# Fitting a minibinder to an archaeal zinc protease

Let's begin with an isoleucine. It sits on a loop of our target, an ATP-dependent zinc protease from a Candidatus Woesearchaeota archaeon, where the second and third helices of an 81-residue minibinder close around it.

Here is the target: MKRPTIGLSEKVKIQGREVAAKVDTGASRCSIDLNLAAVLHLGPIIGIRDYRNAHGTTTRPVIRAKLEVGGKRFNAIFNVVDRKRLKYKVLIGESIIRRGKFIIDPIRK

And here is the starting binder: QKLEDMSEEEQIKLVEEELKKLGFPPDLFKEFLEFFKVNLKSLFKKLKKGGDSDKVKREIYDLMINFLETMRKVAKKFRKQ

Co-folded model of the target and the binder:
Amino acid sequence: MKRPTIGLSEKVKIQGREVAAKVDTGASRCSIDLNLAAVLHLGPIIGIRDYRNAHGTTTRPVIRAKLEVGGKRFNAIFNVVDRKRLKYKVLIGESIIRRGKFIIDPIRK
Amino acid sequence: QKLEDMSEEEQIKLVEEELKKLGFPPDLFKEFLEFFKVNLKSLFKKLKKGGDSDKVKREIYDLMINFLETMRKVAKKFRKQ
């Protein structure tokens, strides 16, 4: 079966809404900006994930959403994160890269 | 008296007071609280635009319950380590 190719960034759809996403092989799970998640009415919160940094520990809500990326559709799990200062409000993680069997082409785009 | 009778500001204050009672470090629930606030604001804006207000009121109630239940789960995790 032919494996679809995606770049280091992609236009994706979350609940039908097109957004730019960063493709990150170093992240196990997808992430979504908390304001975007609220605008899309994502929820309910289905779990939590600990996040530890140099300044302490916080918890991140976990939600599900319909994701379209690389011509494939997923019911994906997202950490809800404050990404207001980041270029990409959505991060596509390893779980989706594996499930979609994507080849990553870093010079695409 | 009940959640559906409370204003946006009253519901935020209730959640903040519940977080205080739990006695956790202030940053532990930072992203949960922000997510609650932005969702709540979005739903009250939707309520004010009209349409199916009973459905939106149920969504507001469900948001509050989901957030409080999630807070309780996080509290159990960090208190029982």

Every structure and outcome that follows is computed rather than measured, with each design judged at its predicted interface.

Our isoleucine is the target's Ile45. On one side lies a target helix carrying Leu34 and Ala38, and on the other a strand running from Thr57 to Pro61. A script picks edits to the binder, and each variant is built on the running best and compared with it.

## 1. V38R

With V38R, the binder's predicted hold on the target loosens sharply. Binder Val38, on the second helix, rests against the target's Leu34 and Ala38. With arginine there, the binder can no longer be placed reliably. A long, charged side chain probably suits this nonpolar patch poorly, and we keep the starting design.

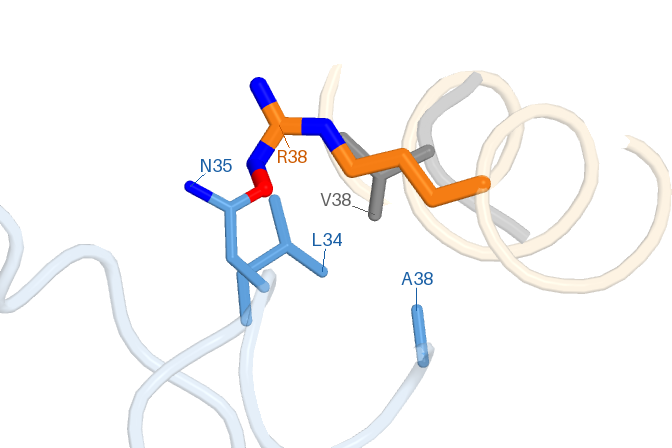
V38R beside target Leu34, Asn35 and Ala38, with the old side chain in gray, the new one in orange and the target's residues in blue. These views use one predicted model apiece and draw its polar contacts as dashes; a bond that most other predictions lack is treated as absent in the text.

## 2. F29D and N66R

Predicted affinity for the F29D and N66R variant goes down steeply. Binder Phe29 only grazes target Thr59, while binder Asn66, on the third helix, lies against target Pro44 and Ile45 and hydrogen bonds to the Ile45 backbone. The new complex is too uncertain to read, so we cannot divide the blame. Neither edit stays.

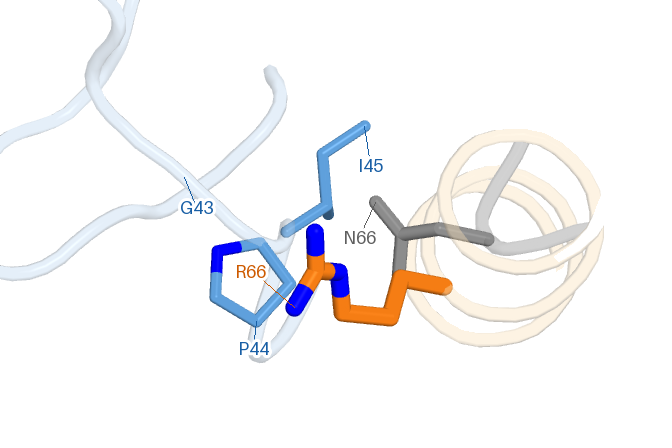
N66R laid onto the earlier design's pose, near target Gly43, Pro44 and Ile45.

## 3. N66F

With N66F, the binder is expected to bind far less tightly. Phenylalanine offers the target's Pro44 and Ile45 a nonpolar surface, but its ring cannot replace asparagine's hydrogen bond to the backbone. That loss, or the added bulk, may be why no dependable arrangement emerges. We keep asparagine.

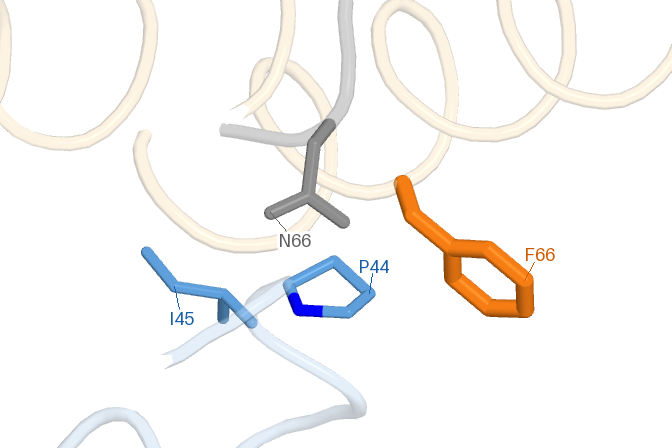
N66F next to target Pro44 and Ile45.

## 4. F32M and F35Y

Once we make F32M and F35Y, binding is expected to fall far below the running best. Both binder phenylalanines sit centrally, touching target Ile45 and Pro61. Phe32 also reaches the target's Ile48, Thr59 and Arg60, and Phe35 its Leu34, Ala37, Ala38 and Val80. One edit removes a ring and the other adds a hydroxyl, and without a trustworthy complex we cannot separate their effects. The pair is dropped.

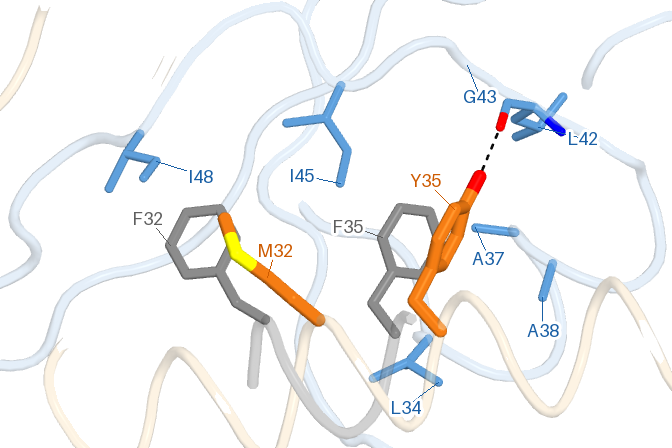
F35Y and F32M among target residues including Leu34, Ala37, Ala38, Ile45 and Ile48.

## 5. F32Y and V74L

What F32Y and V74L produce is much weaker predicted binding. Binder Phe32 and Val74 approach the target's Ile48 and Thr59 from different helices. Both side chains grow, so crowding is plausible, although the variant's placement is too doubtful to show it. The starting design stands.

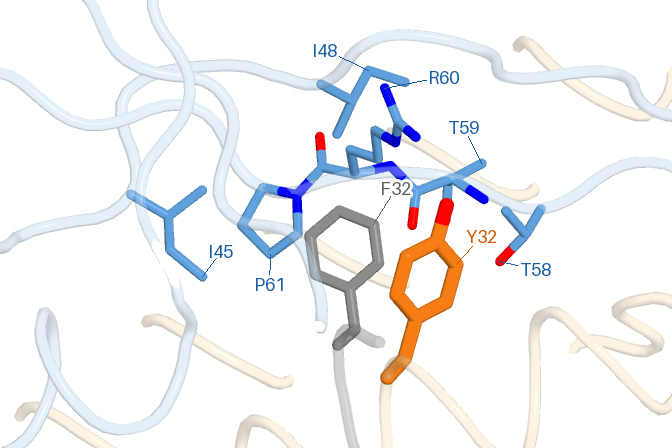
F32Y overlaid on the earlier design's pose, with target Ile45, Ile48 and Thr58 through Pro61.

## 6. D27P

With D27P, the binder's modelled grip loosens greatly. Binder Asp27, early in the second helix, has a hydrogen bond involving backbone with target Thr58. Proline lacks an amide hydrogen and restricts the chain's shape, so it may disturb the local geometry. No clear docking survives, and we keep aspartate.

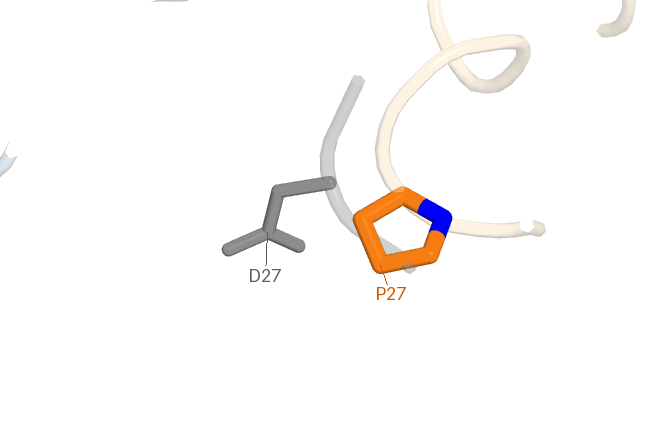
D27P, with no target residue close enough to be drawn.

## 7. E31W and N39F

Predicted affinity for the E31W and N39F variant drops a long way. Binder Glu31 forms a salt bridge with target Arg60 and a hydrogen bond to the backbone of target Asp82, while binder Asn39 leans on target Ala38. The edits remove a charge and add two bulky rings. Either change could explain why the binder finds no settled position, and both are discarded.

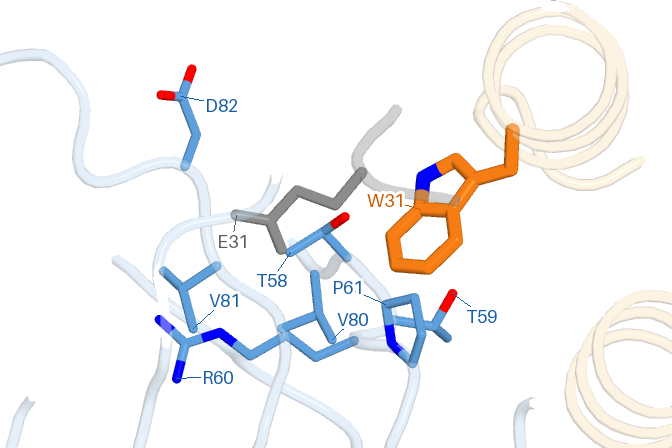
E31W laid onto the earlier design's pose, near target residues including Arg60, Val81 and Asp82.

## 8. F29V

With F29V, the binder is expected to bind much less tightly. Notice that binder Phe29 merely brushes target Thr59, yet valine leaves the whole complex uncertain. The contacts don't explain this. Perhaps the ring supports the binder's own fold, or valine sits poorly in the helix. Phenylalanine stays.

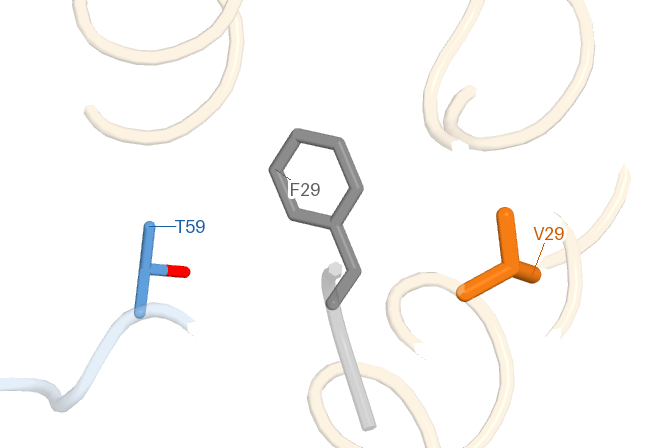
F29V overlaid on the earlier design's pose, beside target Thr59.

## 9. N66Q

Once we make N66Q, binding is expected to decrease sharply relative to the running best. Glutamine keeps the amide that asparagine offers the backbone of target Ile45, but carries it one carbon farther out, and no reliable complex results. Since phenylalanine also fares badly, I infer that this position needs a short reach as well as suitable chemistry. We retain asparagine.

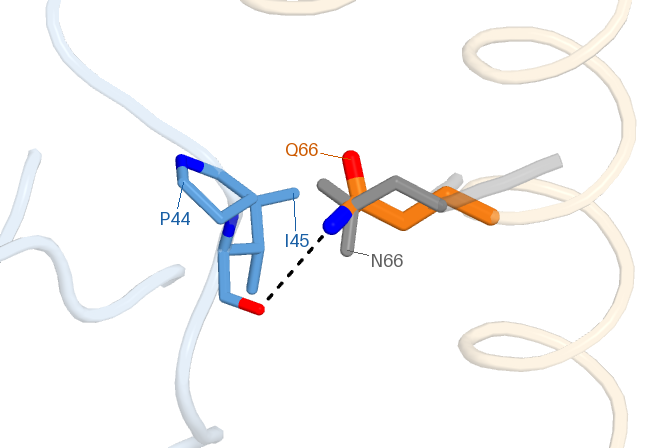
N66Q beside target Pro44 and Ile45.

## 10. F35S

What F35S produces is far weaker computed binding. Binder Phe35 fills a nonpolar hollow between the target's helix and its Ile45, Pro61 and Val80. Small, polar serine would probably leave that space unfilled, though its actual contacts cannot be read with confidence. The edit is set aside.

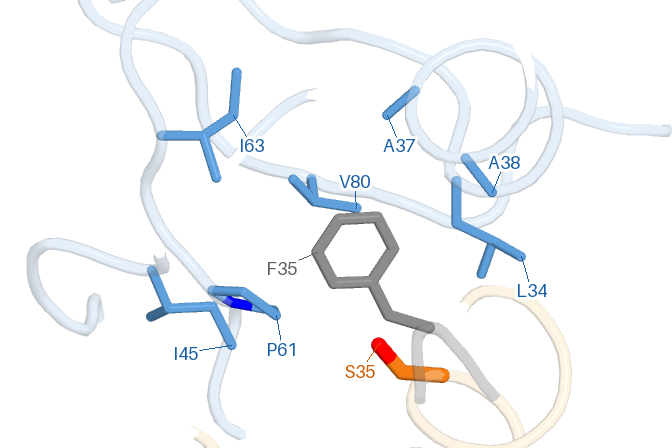
F35S laid onto the earlier design's pose, amid target Leu34, Ala37, Ala38, Ile45, Pro61, Ile63 and Val80.

## 11. F32Y

With F32Y alone, the predicted hold on the target loosens severely. So tyrosine is enough to unsettle the complex without V74L. Binder Phe32 is enclosed by target Ile45, Ile48 and Thr59 through Pro61, where an added hydroxyl may find neither room nor a hydrogen bonding partner. We stay with the starting design.

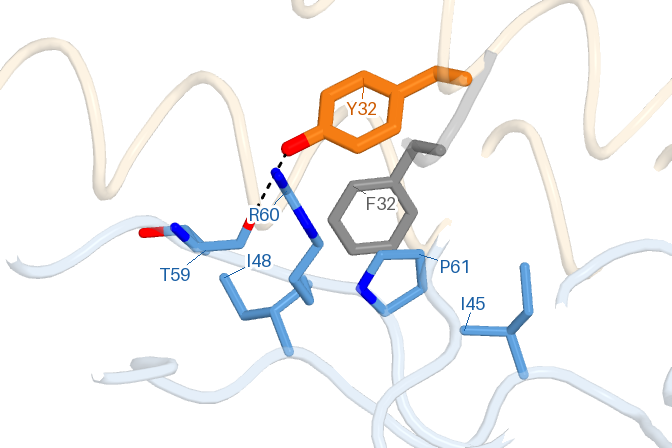
F32Y with target Ile45, Ile48, Thr59, Arg60 and Pro61.

## 12. F29L and F35N

Predicted affinity for the F29L and F35N variant falls heavily. Leucine replaces a ring that scarcely reaches target Thr59, and polar asparagine replaces the ring in the hollow by target Leu34 and Val80. The binder's position becomes unclear. Both sites have already proved sensitive alone, so either could be responsible, and neither edit is kept.

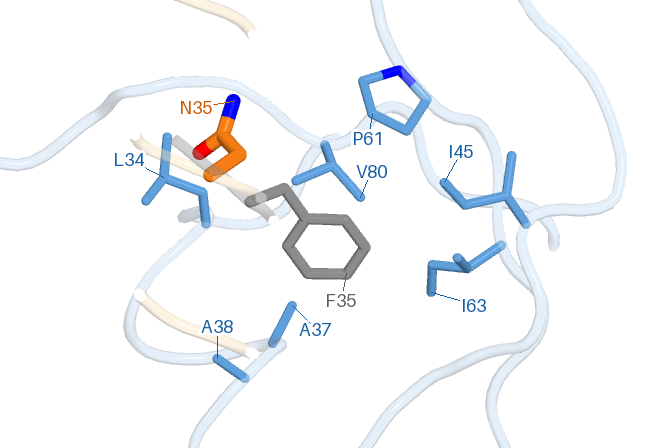
F35N overlaid on the earlier design's pose, among target residues including Leu34, Ile45, Pro61 and Val80.

## 13. E34Q and F78L

With E34Q and F78L, the binder is expected to bind less tightly. Binder Gln34 touches target Leu34, just as the glutamate does. But where binder Phe78 lies across target Thr57 and Thr59, leucine makes no lasting contact. The smaller side chain at 78 is the likelier cause, though the pair doesn't isolate it. We drop both.

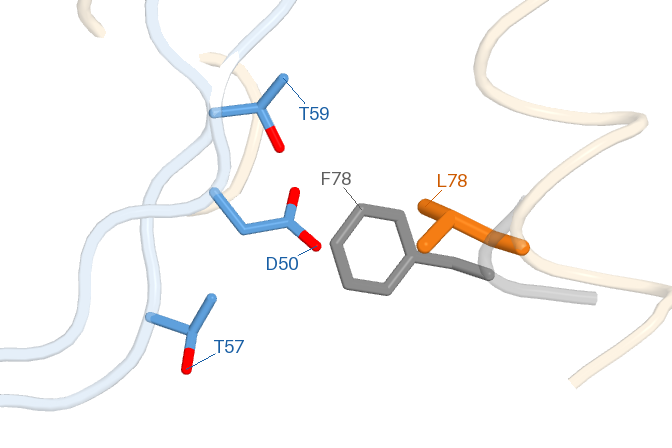
F78L near target Asp50, Thr57 and Thr59.

## 14. F29N and S42D

Once we make F29N and S42D, binding is expected to sink far below the running best. Binder Phe29 skims target Thr59, and binder Ser42 skims target Ala38 and His41. Such light contacts don't explain why the complex becomes so uncertain. Losing the ring may hurt, as may putting a charge beside a largely nonpolar patch. Neither edit goes forward.

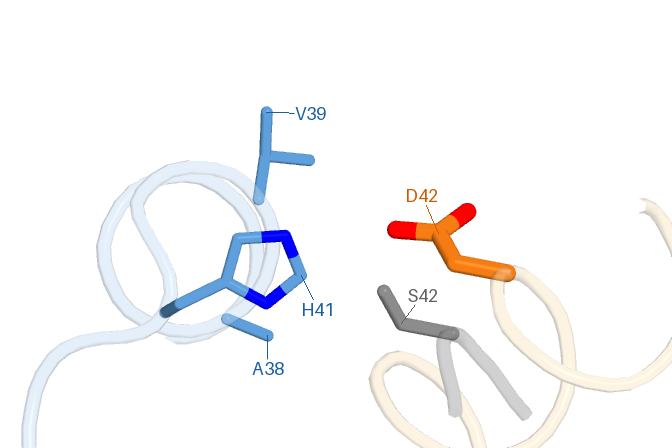
S42D beside target Ala38, Val39 and His41.

## 15. L28M and N66S

What L28M and N66S produce is much weaker modelled binding. Binder Leu28 lies along target Thr57 through Thr59, and its backbone hydrogen bonds to that of Thr59. Flexible methionine might seat this stretch less well, while serine at 66 may fall short of the target's Ile45 backbone. There is no dependable structure to decide between these ideas, and the starting design remains.

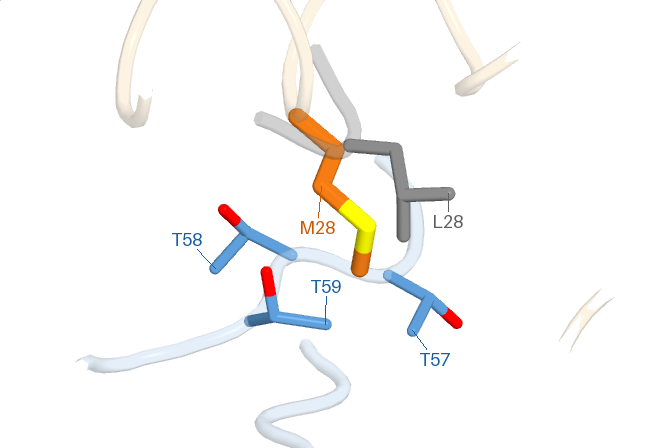
L28M laid onto the earlier design's pose, along target Thr57, Thr58 and Thr59.

## 16. V38A and S42V

With V38A and S42V, the binder's predicted hold on the target tightens. Alanine at binder position 38 gives up valine's packing and only brushes the target's Leu34, Asn35 and Ala38. One helical turn along, binder Val42 settles against target Ala38 and Val39, where serine hardly made contact. The new nonpolar packing plausibly outweighs what is lost, but neither edit is tested alone. Together they become the running best.

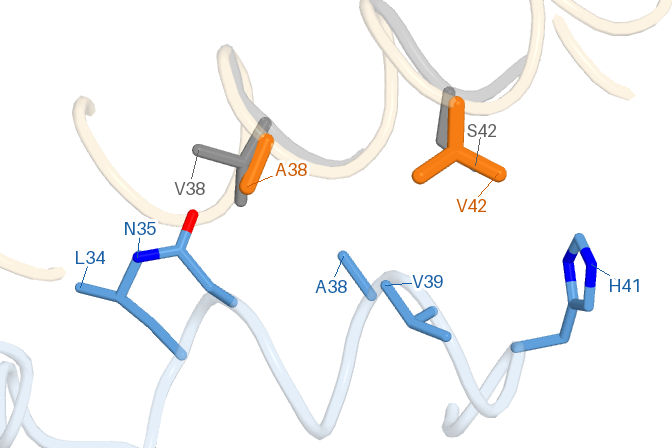
V38A and S42V facing target Leu34, Asn35, Ala38, Val39 and His41.

## 17. E31R

Predicted affinity for the E31R variant goes down sharply. In the running best, binder Glu31 rests against target Val81, without the starting design's salt bridge to target Arg60. Arginine would still bring a positive charge near Arg60, so repulsion or bulk may explain why the binder has no convincing placement. We keep glutamate, along with V38A and S42V.

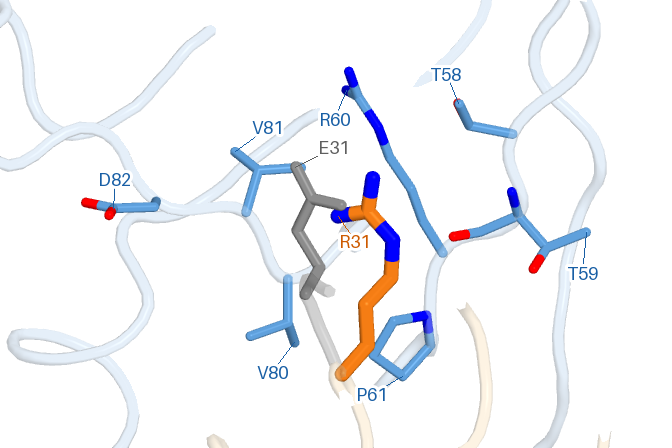
E31R near target residues including Arg60, Val80, Val81 and Asp82.

## 18. F32M

With F32M, the binder is expected to bind more tightly. Methionine keeps the contact with target Pro61 but gives up the ring's contacts with Ile45, Ile48, Thr59 and Arg60. Binder Phe67 also loses touch with target Ile45. These losses don't explain the gain, though a flexible side chain might let its neighbours seat better. The result casts suspicion on F35Y in variant 4, with the caveat that the background has since changed. F32M is carried forward.

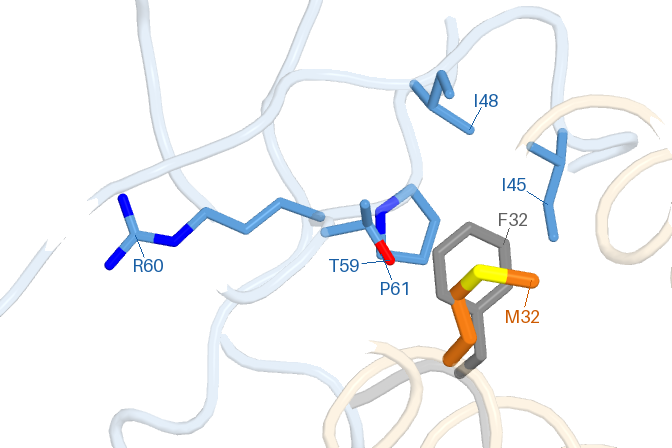
F32M among target Ile45, Ile48, Thr59, Arg60 and Pro61.

## What this target wants

The best design overall carries F32M, V38A and S42V, and its predicted binding is far better than the starting design's, with a confidently modelled interface.

Here is its sequence: QKLEDMSEEEQIKLVEEELKKLGFPPDLFKEMLEFFKANLKVLFKKLKKGGDSDKVKREIYDLMINFLETMRKVAKKFRKQ

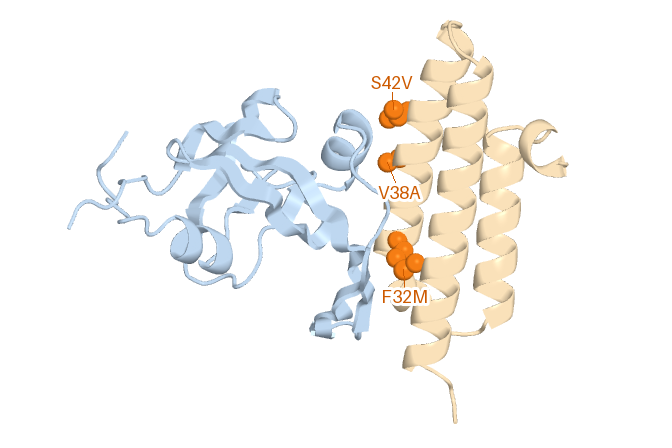
The final complex, with the target in pale blue, the binder in pale orange and the side chains changed by F32M, V38A and S42V as orange spheres.

So what should you take away? The predictions favor a nonpolar centre on the binder's second helix. That means phenylalanine at 35, in the hollow lined by target Leu34, Ile45, Pro61, Ile63 and Val80, and methionine at 32 against target Pro61. Facing the target's helix, they favor a small alanine at 38 paired with valine at 42.

Around that centre, they favor well-placed polar contacts. Binder Asp27 and Leu28 hydrogen bond to the target's strand, and binder Asn66 to the backbone of Ile45, where we began. In the final complex, binder Glu31 again pairs with target Arg60, and binder Phe78 covers target Thr57 and Thr59. The binder's Thr70 and Val74 add packing and its Lys77 forms a salt bridge with target Asp50, though none of these is tested alone.

The predictions argue against arginine at binder positions 31 or 38, proline at 27, tyrosine at 32, a small polar residue at 35 and larger side chains at 66. They also favor leaving binder Phe29 in place: it hardly meets the target, yet every variant that replaces it is predicted to bind far more weakly.